Side-chain changes in an antibody Fv against acyl carrier protein

Our target is a bacterial acyl carrier protein: MSDQEILDKLRTILHDTFEIEVTRVTPEAQLFADLDLDSIDAVDLAIQLQKLTGKRIQPQDFKDIRSVADVISAVHRLMAV

Our starting Fv, numbered sequentially along each chain, is: VH: QVQLQESGPGLVKPSETLSLTCTVSGFSFWVLRAHWVRQAPGKGLEWLGVIKKRSSTSYNTPFTSRLTISVDTSKNQFSLKLSSVTAADTAVYYCARRDPKLNEHWGQGTLVTVSS VL: EIVLTQSPDFQSVTPKEKVTITCRASQSVSNYLHWYQQKPDQSPKLLIKHRYTLMSGIPSRFSGSGSGTDFTLTINSLEAEDAATYYCQQTYDRPHTFGQGTKLEIK

Modelled complex:
């Protein structure tokens, strides 16, 4: 998957599950500060990302993730051979 | 099953504040997001705004100075206050929310008439 | 804000015929265009999300198509119960906006 494909899928998840308009979801956007997610939302997001990637994602994987770009990088790492 | 019900006074005088409550039942409130939409008699739908479960709000631009949407998670209630109302604010007011499973639920709506 | 213009405003149709309703956006909304049905004295009901995804419980005679700025709702073989007002909605950007509506009546 390309970065743009991951971004597009992430935009759909954030729109449908978290009521976040796609124009607000830029690589620079901060999950908690800009998009108003909290720790409960982070768990729900992890579940959605597991569905997307088919890979198990631990809550600890989100400790250092702050931006949308960080999520994209994490998805890339999970999908790599 | 999720249920939404709007309630409030049916008649409001011009220049006063319209105040409505949307009561949610059938599931935990902490995952809810709610939209308010209105429909003037014989007219189309107008989005007013949205509130996320911890009071983060977004309002339609013409209403930013008059509209307050709030939430009381202990009562499973969303509230709408629209100040300085005129006859143009006469409408059926709906609350609506999306389930985490992407279902959409609307209240039945409540008519508010602005008249002397 | 993004303006959605529907066509036609009103259509009187014979049962079992095909009906198309169009929605044109003032700028691209990508695939974040949705269709609602509203019967008299009822709240709106979501039929189709993301231009063509049919919601659970909606009859298969309803379909959506289009992209970007031009979208179509199609009802194949109209039934009497489909008499309603239909709205398109975009959620691509704030404020969320609706089209002005298309009223369908049965001949």
């Amino acid at each position: 998957m390309s970065d743009q494909e991951i971004l597009d899928k992430l935009r759909t998840i954030l729109h449908d599950t978290f009521e976040i308009e796609v124009t607000r979801v830029t690589p620079e956007a901060q999950l908690f500060a800009d998009l108003d997610l909290d720790s409960i939302d982070a768990v729900d997001l992890a579940i959605q990302l597991q569905k997307l990637t088919g890979k198990r994602i631990q809550p600890q994987d989100f400790k250092d993730i702050r931006s949308v770009a960080d999520v994209i990088s994490a998805v890339h790492r999970l999908m790599a051979v | 099953q999720v249920q939404l019900q709007e309630s409030g006074p049916g008649l409001v005088k011009p220049s006063e504040t319209l105040s409505l409550t949307c009561t949610v039942s059938g599931f935990s409130f902490w995952v809810l997001r709610a939209h308010w939409v209105r429909q003037a008699p014989g007219k189309g739908l107008e989005w007013l705004g949205v509130i996320k479960k911890r009071s983060s709000t977004s309002y339609n631009t013409p209403f930013t100075s008059r509209l307050t949407i709030s939430v009381d998670t202990s009562k499973n209630q969303f509230s709408l206050k629209l100040s300085s109302v005129t006859a143009a604010d006469t409408a059926v007011y709906y609350c609506a929310r999306r389930d985490p499973k992407l279902n959409e639920h609307w209240g039945q709506g409540t008519l508010v008439t602005v008249s002397s | 804000e993004i303006v959605l213009t529907q066509s036609p405003d009103f259509q009187s149709v014979t049962p079992k015929e095909k009906v198309t309703i169009t929605c044109r956006a003032s700028q691209s909304v990508s695939n974040y265009l949705h269709w609602y049905q509203q019967k008299p004295d009822q709240s709106p009901k979501l039929l189709i999300k993301h231009r063509y995804t049919l919601m659970s419980g909606i009859p298969s005679r309803f379909s959506g198509s289009g992209s970007g700025t031009d979208f179509t709702l199609t009802i194949n073989s109209l039934e009497a119960e489909d008499a309603a007002t239909y709205y398109c909605q975009q959620t691509y950007d704030r404020p969320h906006t609706f089209g002005q509506g298309t009223k369908l009546e049965i001949k």

Every structure and every effect on binding described here comes from computation, and none has been measured.

We begin with VL H50N, in CDR-L2, where the histidine hydrogen-bonds to target D16. With this change, predicted affinity rises, and the variant becomes the incumbent, the design we build on. Asparagine keeps the bond, while VH R33 loses one to the backbone of target T17. The smaller amide may fit better beside this helix, though the contacts alone don't explain the gain.

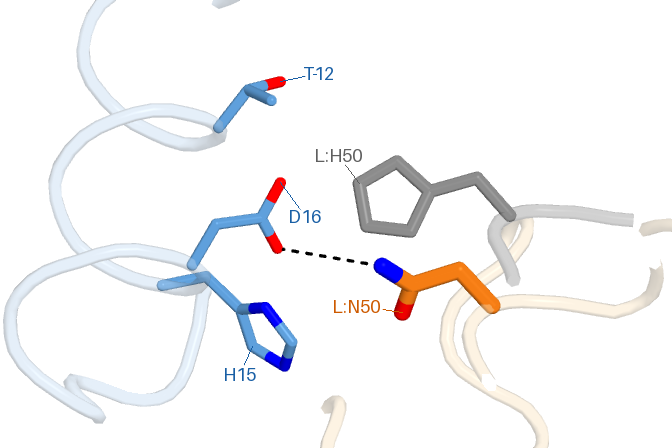
VL H50N is shown near target T12, H15 and D16, with the old side chain gray, the new one orange and target residues blue. These views use one predicted model apiece and draw its polar contacts as dashes; only those that persist from model to model count as bonds in the text.

VH S56I, in CDR-H2, replaces a serine that touches and hydrogen-bonds to target D36. This variant should bind about as avidly as the incumbent, which stays. Isoleucine still touches D36 but cannot make the bond, and VH R33 and K52 also lose polar contacts. Why these losses cost so little is unclear.

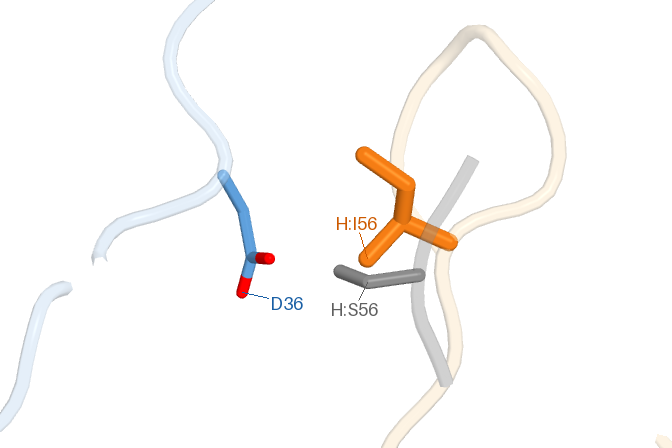
VH S56I is shown beside target D36.

Now take VL Y32W, in CDR-L1. The tyrosine hydrogen-bonds to target T12 and rests against H15 and V22. Predicted binding suffers, so we keep tyrosine. Tryptophan touches all three residues but loses the hydrogen bond, suggesting that a larger ring is a poor trade for the hydroxyl.

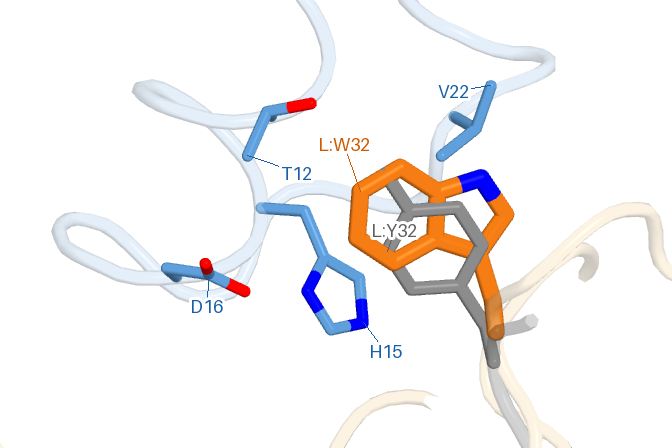
VL Y32W is shown with target T12, H15, D16 and V22.

VL T91S, in CDR-L3, trims a methyl group from a threonine that hydrogen-bonds to target H15. The change is predicted to be neutral, and we leave it behind. Serine touches H15 and preserves the bond, so the shared hydroxyl is probably the useful part.

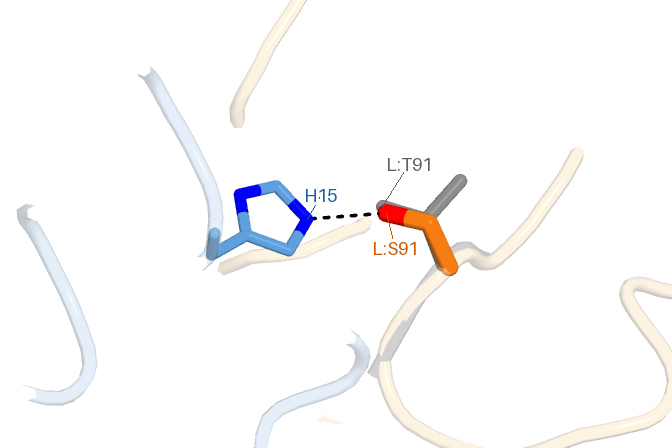
VL T91S is shown beside target H15.

In CDR-H2, VH S55N alters another serine that hydrogen-bonds to target D36. For modelled binding this is inconsequential, and the incumbent stands. Asparagine finds no lasting contact, while VH K52 comes to lie against D36. The serine's bond appears dispensable.

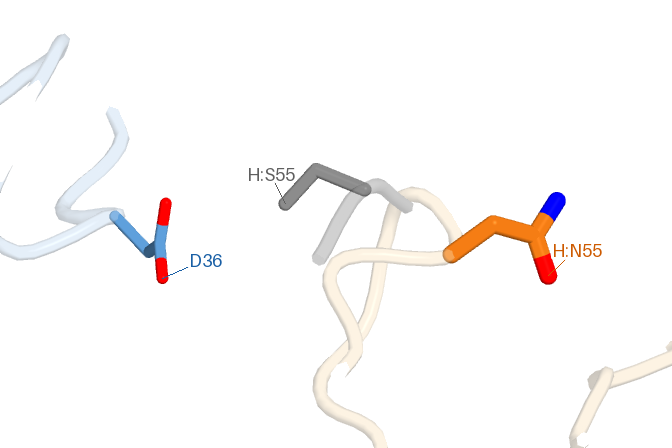
VH S55N is shown near target D36.

VH P100K takes us to CDR-H3, where proline only grazes target D16 and T17. With lysine in its place, predicted affinity rises, and this change joins VL N50 in the incumbent. The lysine forms a salt bridge with target D44, while VH S56 sits less closely against target D36. A long, positive side chain probably helps by reaching an acid that proline cannot engage.

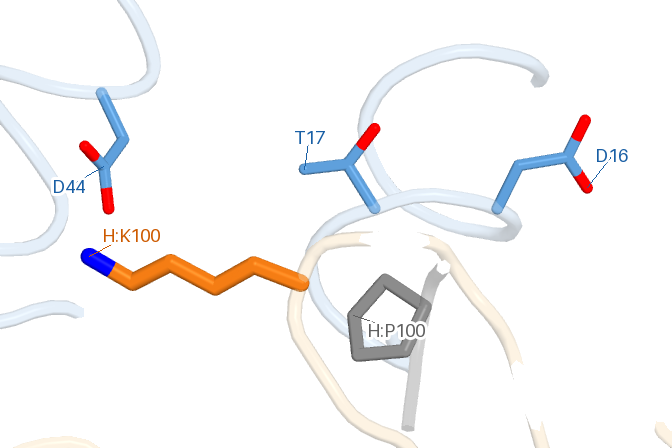
VH P100K is shown with target D16, T17 and D44.

On that background, VL N50H puts histidine back in place of the asparagine bonded to target D16. This variant should bind far less avidly than the incumbent, so asparagine stays. Histidine still makes the hydrogen bond, although VH R33 loses its contact with target E19. Both comparisons at this position favor asparagine, so the mere presence of a bond cannot tell us which residue fits better.

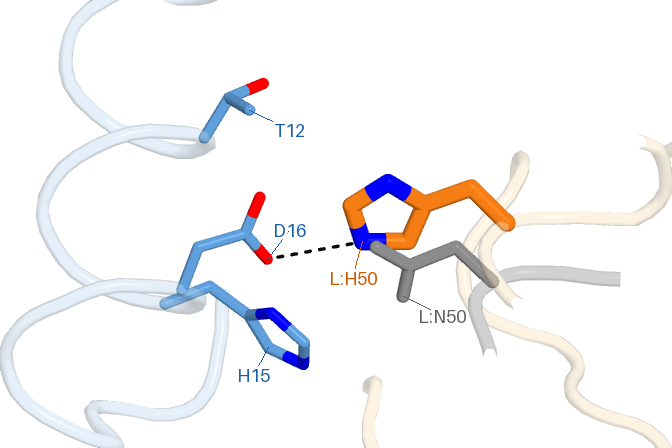
VL N50H is shown with target T12, H15 and D16.

VL R94D reverses a charge in CDR-L3. The arginine forms a salt bridge with target E21 and also lies against target R24, despite their like charges. Predicted binding suffers badly, and we keep arginine. Aspartate places a negative charge against E21, the binder shifts on the target, and the salt bridge to target D41 passes from VH K52 to VH K53. Turning attraction into repulsion at E21 is the likely cause.

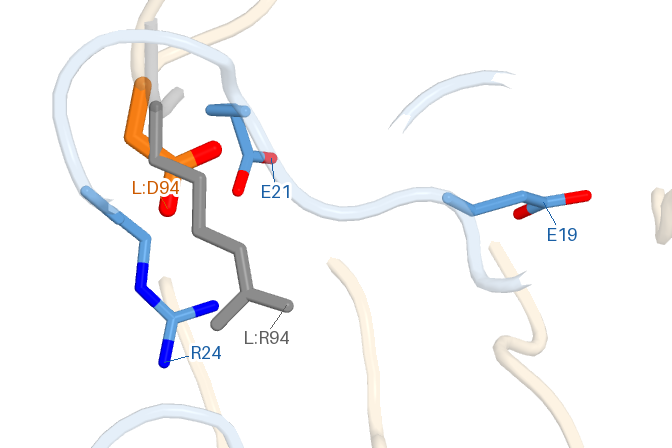
VL R94D is shown with target E19, E21 and R24.

Nearby, VL Y92R replaces a tyrosine that leans on target V22 and T23 and pairs with both through backbone hydrogen bonds. The change is predicted to be detrimental and is dropped. Arginine preserves the backbone bonds and touches T23, but no longer rests on V22. Either that loss or the new charge could be responsible.

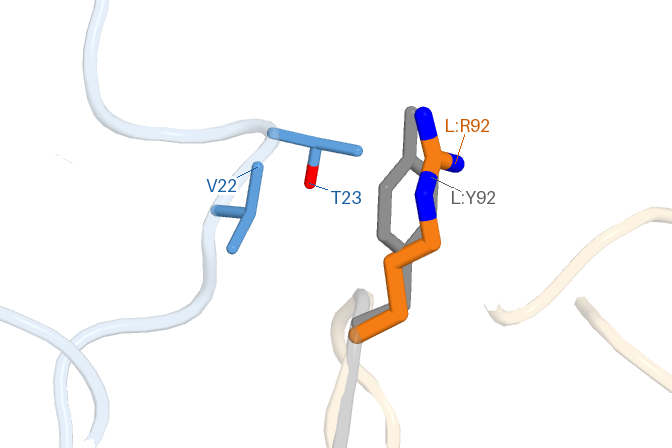
VL Y92R is shown beside target V22 and T23.

VH W30S, in CDR-H1, removes a large ring that just brushes target I40. For predicted binding it makes little difference, and the incumbent remains. Serine has no persistent contact with the target, so the ring was probably contributing little there.

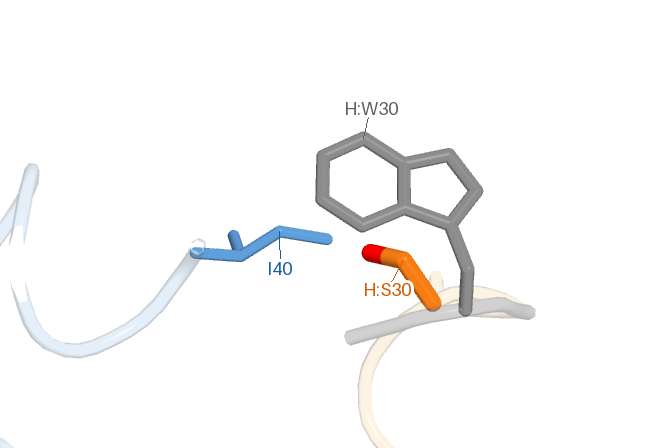
VH W30S is shown near target I40.

VH L102G, in CDR-H3, removes a side chain that lies against target D16. Computed affinity holds steady, and leucine stays. Glycine makes no stable contact. A hydrocarbon beside a charged aspartate plausibly offers little to lose.

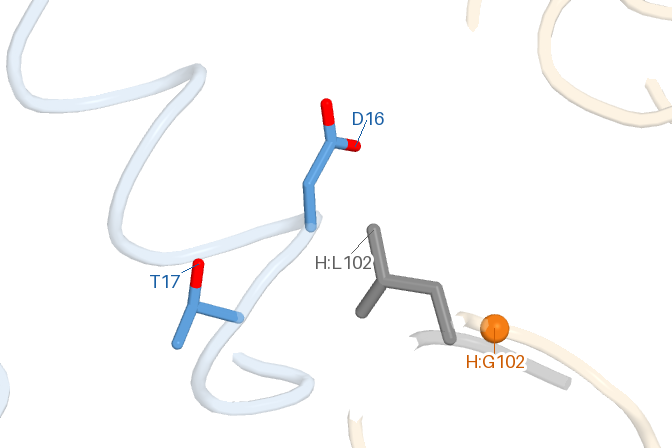
VH L102G is shown with target D16 and T17.

Back in CDR-L3, VL D93Y replaces an aspartate that touches and hydrogen-bonds to target T23. We expect this variant to bind far less avidly than the incumbent, so we set it aside. Tyrosine touches T23 without the bond. Its neighbor VL Y92 loses the backbone pairing with target V22 and T23, gaining a different bond to T23, and VL R94 loses its packing against target R24. The bulky ring seems to disturb the fit of this whole stretch.

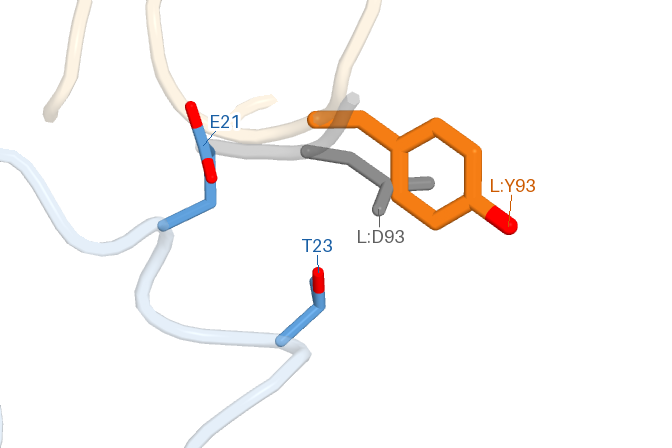
VL D93Y is shown with target E21 and T23.

VL Y92S takes away the ring that rests on target V22 and T23. Predicted binding is essentially unaffected, and the incumbent holds. Serine gives up the packing, keeps the backbone pairing and adds a hydrogen bond to T23. So lost packing alone is unlikely to explain the arginine result.

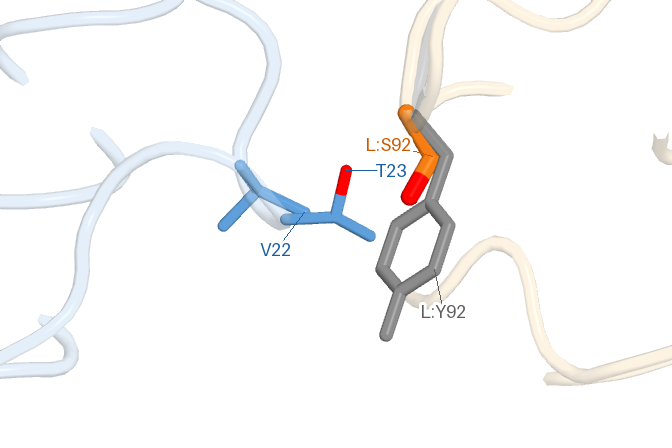
VL Y92S is shown beside target V22 and T23.

VL Y92I swaps the same ring, beside target V22 and T23, for a branched hydrocarbon. This is predicted to be neutral, and tyrosine stays. Isoleucine touches V22, retains the backbone pairing and also gains a bond to T23. The main chain appears to do most of the work here.

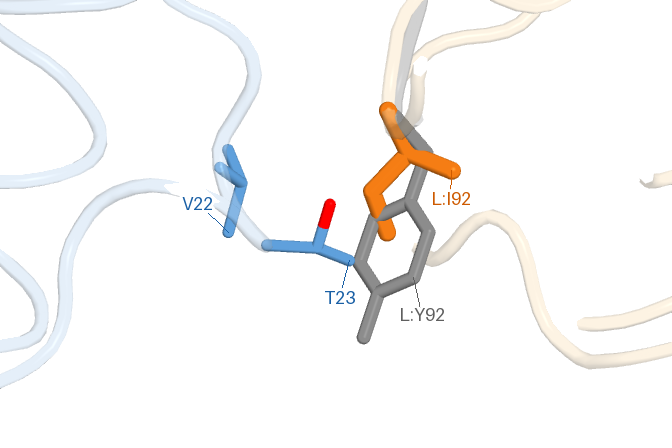
VL Y92I is shown beside target V22 and T23.

VL Y92E puts an acid where the tyrosine meets target V22 and T23. For modelled binding the change is harmful, and we drop it. Yet glutamate keeps the packing and backbone pairing, and adds a bond to T23. Since arginine and glutamate both fare worse while serine and isoleucine are tolerated, the likely problem is charge of either sign, perhaps through the cost of shedding water.

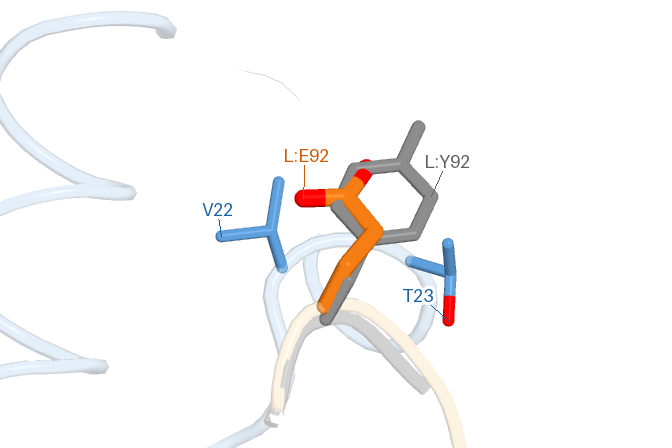
VL Y92E is shown beside target V22 and T23.

VL H96R, also in CDR-L3, replaces a histidine that touches and hydrogen-bonds to target E21. With this change, predicted affinity rises, giving us a new incumbent. Arginine stays against E21, forms a salt bridge with it and hydrogen-bonds to the backbone of target E19. Elsewhere, VH R54 gains a salt bridge with target D38, and VH S56 settles against target D36 again. Arginine's reach and positive charge probably suit the acidic loop around E21.

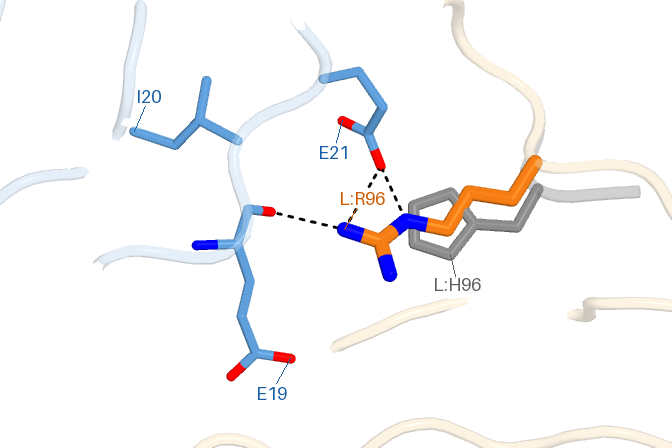
VL H96R is shown with target E19, I20 and E21.

The best design overall therefore carries VL H50N, VH P100K and VL H96R. It is predicted to bind far better than the start, and its interface is modelled with confidence.

Its sequence is: VH: QVQLQESGPGLVKPSETLSLTCTVSGFSFWVLRAHWVRQAPGKGLEWLGVIKKRSSTSYNTPFTSRLTISVDTSKNQFSLKLSSVTAADTAVYYCARRDKKLNEHWGQGTLVTVSS VL: EIVLTQSPDFQSVTPKEKVTITCRASQSVSNYLHWYQQKPDQSPKLLIKNRYTLMSGIPSRFSGSGSGTDFTLTINSLEAEDAATYYCQQTYDRPRTFGQGTKLEIK

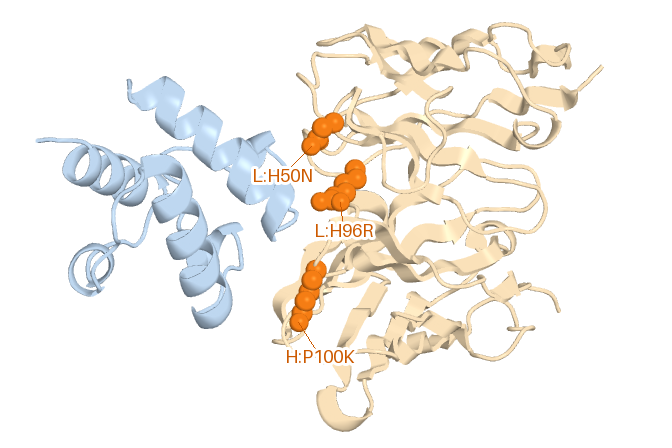
The whole final complex is shown with the target pale blue, the binder pale orange and the side chains that differ from the start as orange spheres.

So what does this target want? The predictions favor long, positive side chains within reach of its acids: arginines at VL 94 and 96 for target E21, and lysine at VH 100. That lysine reaches target D44 when introduced, although the bridge is not among the final model's contacts. VH R33, K52 and R54 engage the acidic patch at target D38 and D41, but no variant tests them directly.

The predictions also favor particular polar partners: asparagine at VL 50 for target D16, tyrosine at VL 32 for target T12, and aspartate at VL 93 for target T23. VL 92 does best uncharged, with its backbone paired to target V22 and T23. VH 30, 55, 56 and 102 and VL 91 tolerate the changes tried. What the predictions tell us to avoid is an acid facing target E21, a charge at VL 92, histidine at VL 50, and a bulkier ring that costs a hydrogen bond at VL 32 or 93.